Tuning a helical minibinder against an eL8/eL30/eS12/Gadd45 domain protein

The target, a ribosomal protein eL8/eL30/eS12/Gadd45 domain-containing protein: MNLQNLGLLKKAGKIIVGRKAIKYKKKKIKLIILARDLSYRSRRDIQLFAEKNGIDIIIGPTMSEIGEALGSRPVGIIGVCGPYHSLILRK

The starting design, a 92-residue minibinder: SPRAEADRRFLERLEAARRKYQGVSRGTGDPREFLVALWDIVDRAAKDPERGNRFVRRLLALYERWDGDSERFAREIRAAVEREIEALRREQ

The site joins two stretches of the target. One supplies helical Asn5, Leu8, Leu9, Lys11 and Ala12, plus loop residue Lys14. The other supplies helical Tyr84, Ser86 and Leu87, with Pro83 and Arg90 in loops. The binder faces them with helix 2 (including positions 32 to 43) and helix 3 (including 56 to 64). Every structure and effect here is computed, and none rests on a binding measurement.

Each variant is built from and compared with the reference, the best design so far. Substitutions are always in the binder, and the residues they touch belong to the target.

We begin with R32E and L60A. Arg32 grazes Leu8, while Leu60 rests against Pro83 and Leu87. The predicted effect is strongly negative, and no reliable binding mode emerges. Alanine probably leaves a gap over a hydrophobic patch, though the charge reversal at 32 may contribute.

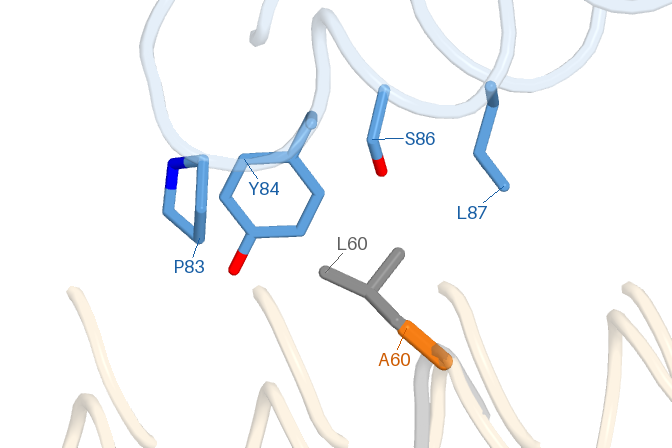
L60A overlaid on the reference pose near Pro83, Tyr84, Ser86 and Leu87, with the old side chain gray, the new one orange and target residues blue. Throughout, dashed lines are the polar contacts of just the one model drawn; the text follows the consensus of the predictions, so the two can differ.

Next come L60Y and Y63V. Leu60 covers Pro83 and Leu87, and Tyr63 hydrogen-bonds to Asn5 and packs against Asn5, Leu8 and Leu87. This variant underperforms badly in silico, with no trustworthy placement. Tyrosine may be too bulky at 60, but the simultaneous loss of the ring at 63 prevents assigning blame.

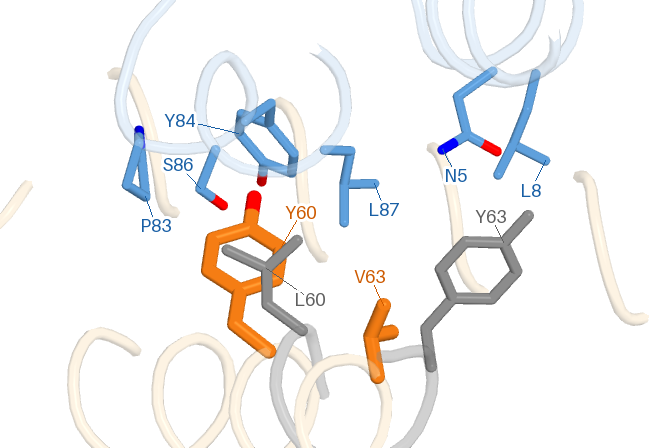
L60Y and Y63V overlaid on the reference pose, with target Asn5, Leu8, Pro83, Tyr84, Ser86 and Leu87.

V56N and E64K alter both ends of the contact face of helix 3. Val56 lies against Pro83 and Tyr84, and Glu64 hydrogen-bonds to Ser86 and touches Leu87. The pair comes out ahead in the prediction. Asn56 hydrogen-bonds to Tyr84, Lys64 keeps the Ser86 bond while packing on Ser86 and Leu87, and binder Trp39 gains Leu9 and Leu87. An amide plausibly suits the partly polar tyrosine, and the tryptophan seems better seated, although neither substitution can be credited alone. Both carry forward into the new reference.

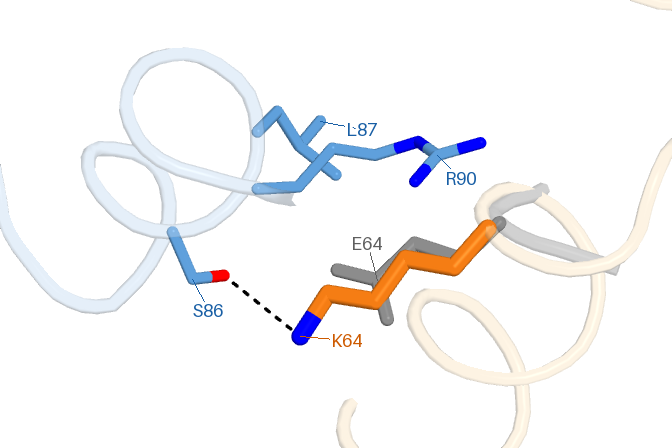
E64K beside target Ser86, Leu87 and Arg90.

On helix 2, R32E is paired with V36A. Arg32 now packs on Leu8, and Val36 on Leu8 and Ala12. Predicted affinity decreases sharply, and the complex is left unresolved. Target Ala12 has only a methyl to offer, so alanine opposite it may be too short to close the gap.

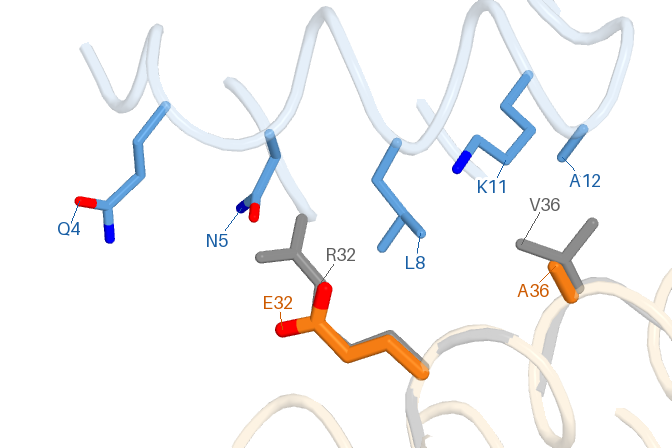
V36A and R32E overlaid on the reference pose, with target Gln4, Asn5, Leu8, Lys11 and Ala12.

D43Q and K64H replace two charged residues. Asp43 forms a salt bridge with Lys14, and Lys64 contacts Ser86 and Leu87. Together they are predicted to impair binding severely, with no dependable pose. Glutamine cannot supply the negative charge that complements Lys14, which is one likely cost, and histidine's share is unknown.

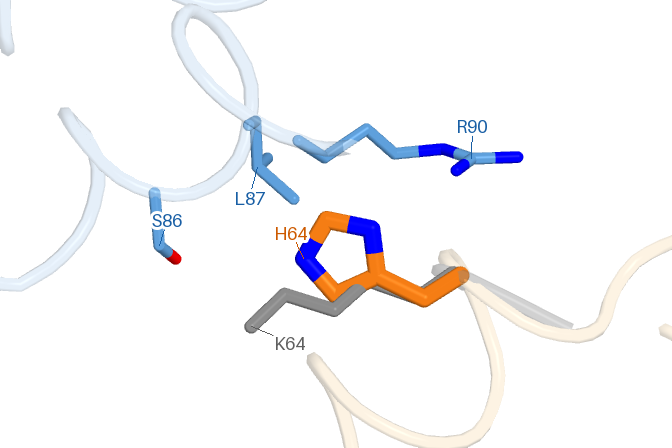
K64H overlaid on the reference pose near target Ser86, Leu87 and Arg90.

W39Y with Y63N changes two aromatics. Trp39 spans Leu8, Leu9, Ala12, Tyr84 and Leu87, while Tyr63 reaches Asn5, Leu8 and Leu87. The variant comes out far behind in the prediction and finds no convincing position. Both replacements offer less nonpolar surface, presumably leaving the target's leucines poorly covered.

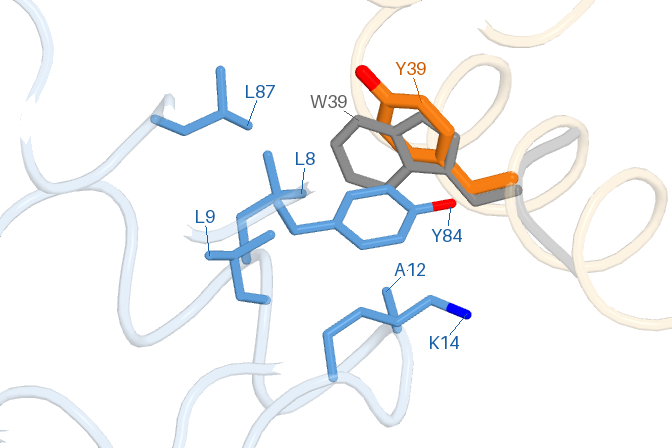
W39Y overlaid on the reference pose among target Leu8, Leu9, Ala12, Lys14, Tyr84 and Leu87.

V36W is combined with D43Q, altering the valine on Leu8 and Ala12 and the aspartate paired with Lys14. The predicted effect is heavily negative, and the docking is uncertain. Tryptophan may not fit the valine's space. However, both variants containing D43Q fare poorly, so the missing salt bridge could be enough.

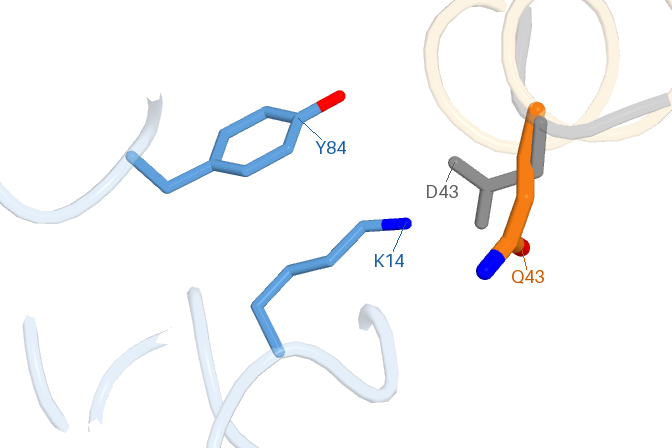
D43Q overlaid on the reference pose near target Lys14 and Tyr84.

Now take W39L and K64E. Trp39 bridges both stretches of the site, and Lys64 bonds to Ser86 and leans on Leu87. Predicted affinity decreases greatly. The binder shifts, leaving Leu39 on just Pro83 and Leu87 and Glu64 without a stable partner. The Asp43 salt bridge, the Asn56 hydrogen bond and the Leu60 contact with Pro83 disappear. Binder Val36 moves onto Lys14, and binder Arg32 meets the like charge of Lys11. Since glutamate at 64 reaches Ser86 in the starting design, the loss of the large indole is the likelier cause.

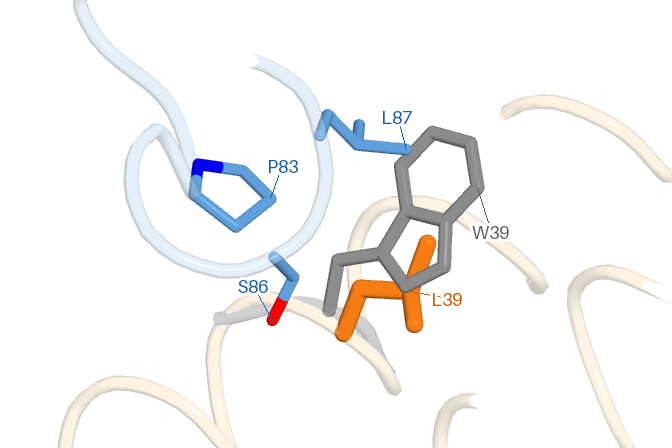
W39L with the two binders superposed, near target Pro83, Ser86 and Leu87.

V42A and K64D follow. Val42 only brushes Tyr84, whereas Lys64 engages Ser86 and Leu87. In silico, this underperforms the reference by a wide margin. Neither new residue holds a steady contact, although binder Asp43 picks up a hydrogen bond and packing with Tyr84. The lost contacts at 64 may matter, or Val42 may support the binder's own helix packing. The interface alone does not explain so large a drop.

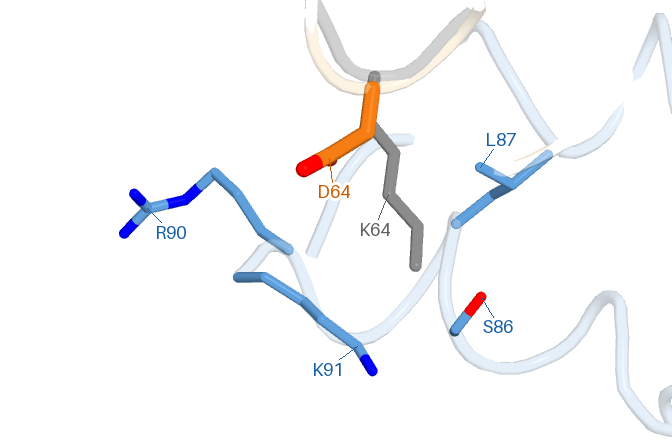
K64D beside target Ser86, Leu87, Arg90 and Lys91.

D43G and Y63L replace the partner of Lys14 and the ring lying on Asn5, Leu8 and Leu87. They are predicted to impair binding markedly, and no credible complex forms. Glycine removes the salt bridge and tends to destabilize helices, so this says little about leucine at 63.

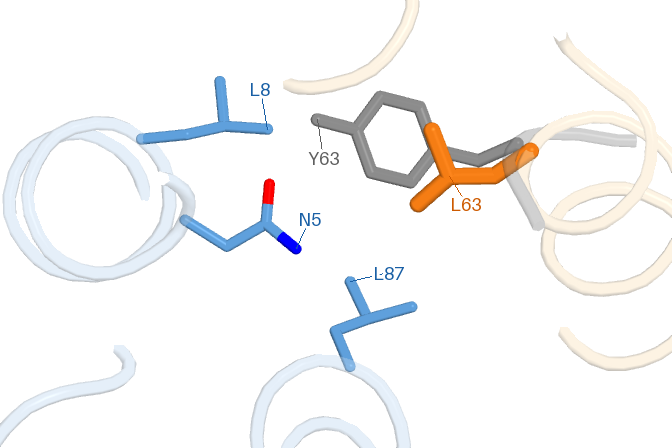
Y63L overlaid on the reference pose near target Asn5, Leu8 and Leu87.

R32I and K64L put hydrophobic side chains where Arg32 meets Leu8 and Lys64 meets Ser86 and Leu87. The prediction places this variant far behind, without a settled orientation. Leucine's side chain cannot hydrogen-bond to Ser86, and these peripheral positions may prefer polar tips that can stay in water.

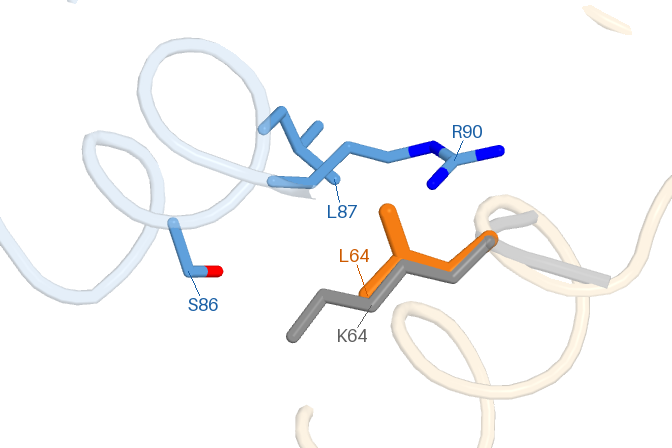
K64L overlaid on the reference pose near target Ser86, Leu87 and Arg90.

R32I also appears with Y63H. Both original residues touch Leu8, and Tyr63 additionally contacts Asn5 and Leu87. Predicted affinity decreases steeply, and the binding mode is doubtful. Histidine may be too polar beside the leucines, though isoleucine at 32 is an equally possible cause.

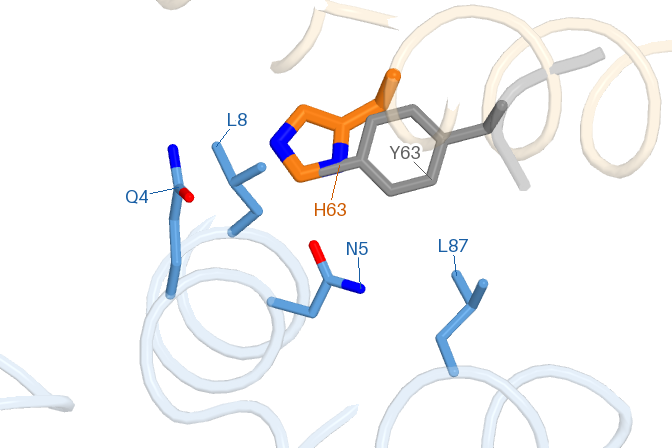
Y63H beside target Gln4, Asn5, Leu8 and Leu87.

V36I and L60A involve two aliphatic contacts, Val36 on Leu8 and Ala12, and Leu60 on Pro83, Tyr84 and Leu87. The variant falls far behind in the prediction, with no firm placement. V36I adds only one carbon, while L60A removes three and features in another large loss, making it the stronger suspect.

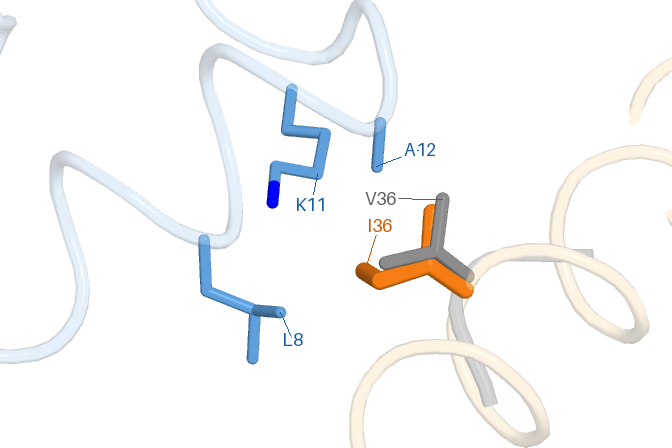
V36I overlaid on the reference pose near target Leu8, Lys11 and Ala12.

With E33Q and V36D, the residues replaced are Glu33, which has no persistent contact, and Val36, on Leu8 and Ala12. The predicted effect is very negative. The binder adopts a different pose, in which Asp36 forms a salt bridge with target Arg73 and Gln33 still has no steady partner. Burying a carboxylate against the original nonpolar patch is probably too costly.

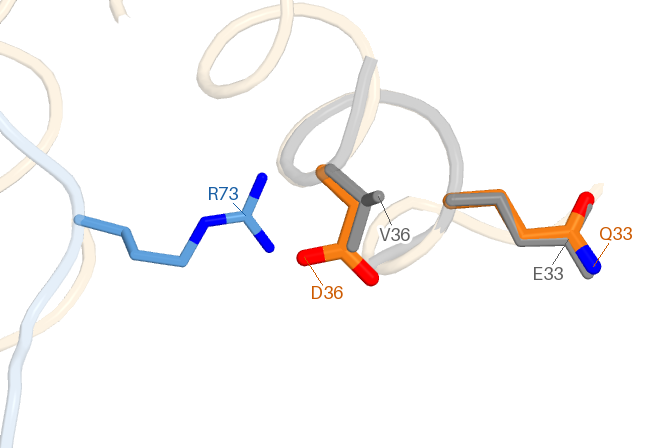
V36D and E33Q with the two binders superposed, alongside target Arg73.

R32Q and W39I change the arginine on Leu8 and the tryptophan stretching from Leu8 and Leu9 to Tyr84 and Leu87. This combination underperforms drastically in silico and yields no reliable pose. Like leucine and tyrosine, isoleucine probably cannot cover what the indole does.

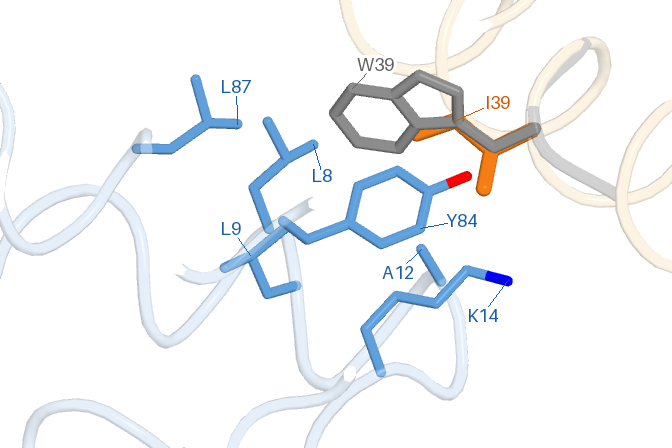
W39I overlaid on the reference pose among target Leu8, Leu9, Ala12, Lys14, Tyr84 and Leu87.

R32E and K64R revisit the contact with Leu8 and the lysine against Ser86 and Leu87. The variant comes out behind in the prediction, though less severely than the other losing ones. Glu32 still packs on Leu8, Arg64 hydrogen-bonds to the backbone of Ser86 and Lys91 and touches Leu87, and binder Asp43 gains a hydrogen bond to Tyr84. These contacts do not explain the loss. They do show that R32E is compatible with docking, which points toward L60A and V36A in its earlier pairings.

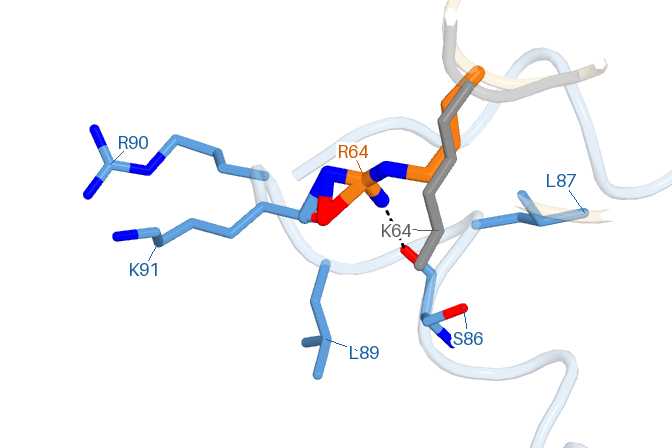
K64R beside target Ser86, Leu87, Leu89, Arg90 and Lys91.

Y63V and K64N shorten neighboring side chains. Tyr63 touches Asn5, Leu8 and Leu87, Lys64 touches Ser86 and Leu87, and they hydrogen-bond to Asn5 and Ser86, respectively. The pair is predicted to improve binding. Val63 packs only on Leu87, and Asn64 just skims Ser86, Leu87 and Arg90, but binder Leu35 now reaches Leu8 and Asn56 packs against Tyr84. Smaller side chains may let the helices settle more favorably, and removing a positive charge near Arg90 could help. Both substitutions are kept. Since Y63V is tolerated here, L60Y looks the likelier problem in their earlier pairing, although the background differs.

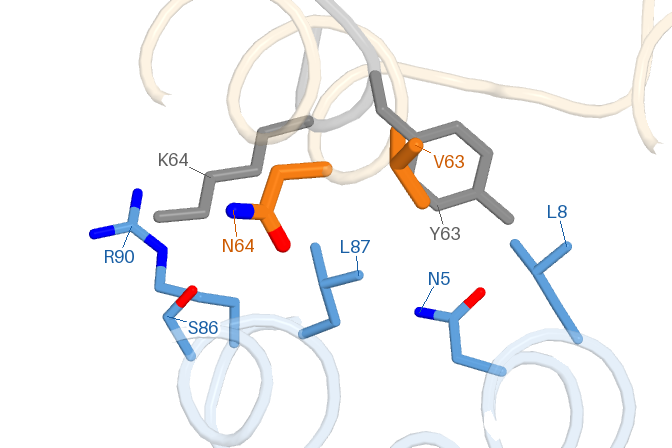
Y63V and K64N beside target Asn5, Leu8, Ser86, Leu87 and Arg90.

That is the best design overall. It carries V56N, Y63V and K64N, far outperforms the start in silico, and has a confidently modelled interface.

Its sequence: SPRAEADRRFLERLEAARRKYQGVSRGTGDPREFLVALWDIVDRAAKDPERGNRFNRRLLALVNRWDGDSERFAREIRAAVEREIEALRREQ

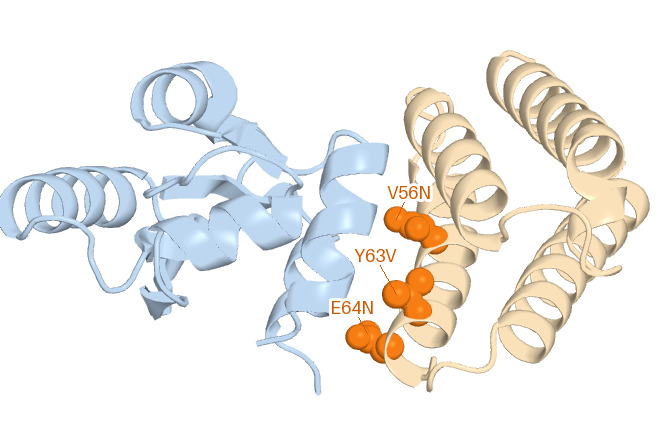
The final complex, with the target pale blue, the binder pale orange and side chains that differ from the start as orange spheres.

For this target, the predictions favor a closely fitted hydrophobic center, though paired substitutions make each preference an inference. Binder Trp39 spans Leu8, Leu9, Ala12, Tyr84 and Leu87, and Leu60 covers Pro83, Tyr84 and Leu87. Beside them, Val36 fits against Lys11 and Ala12, while Leu35 and the long Arg32 side chain meet Leu8. Around that center, the favored design has acids for the target's lysines, Asp43 for Lys14 and Glu33 for Lys11, and an amide at 56 for Tyr84. Compact, nonpolar Val63 on Leu87 with small, neutral Asn64 does better than the larger pair, so the hydrogen bonds to Asn5 and Ser86 appear dispensable. The predictions argue against shrinking position 39, resizing 36 or 60, placing a charge at 36, neutralizing 43, or making 32 and 64 hydrophobic.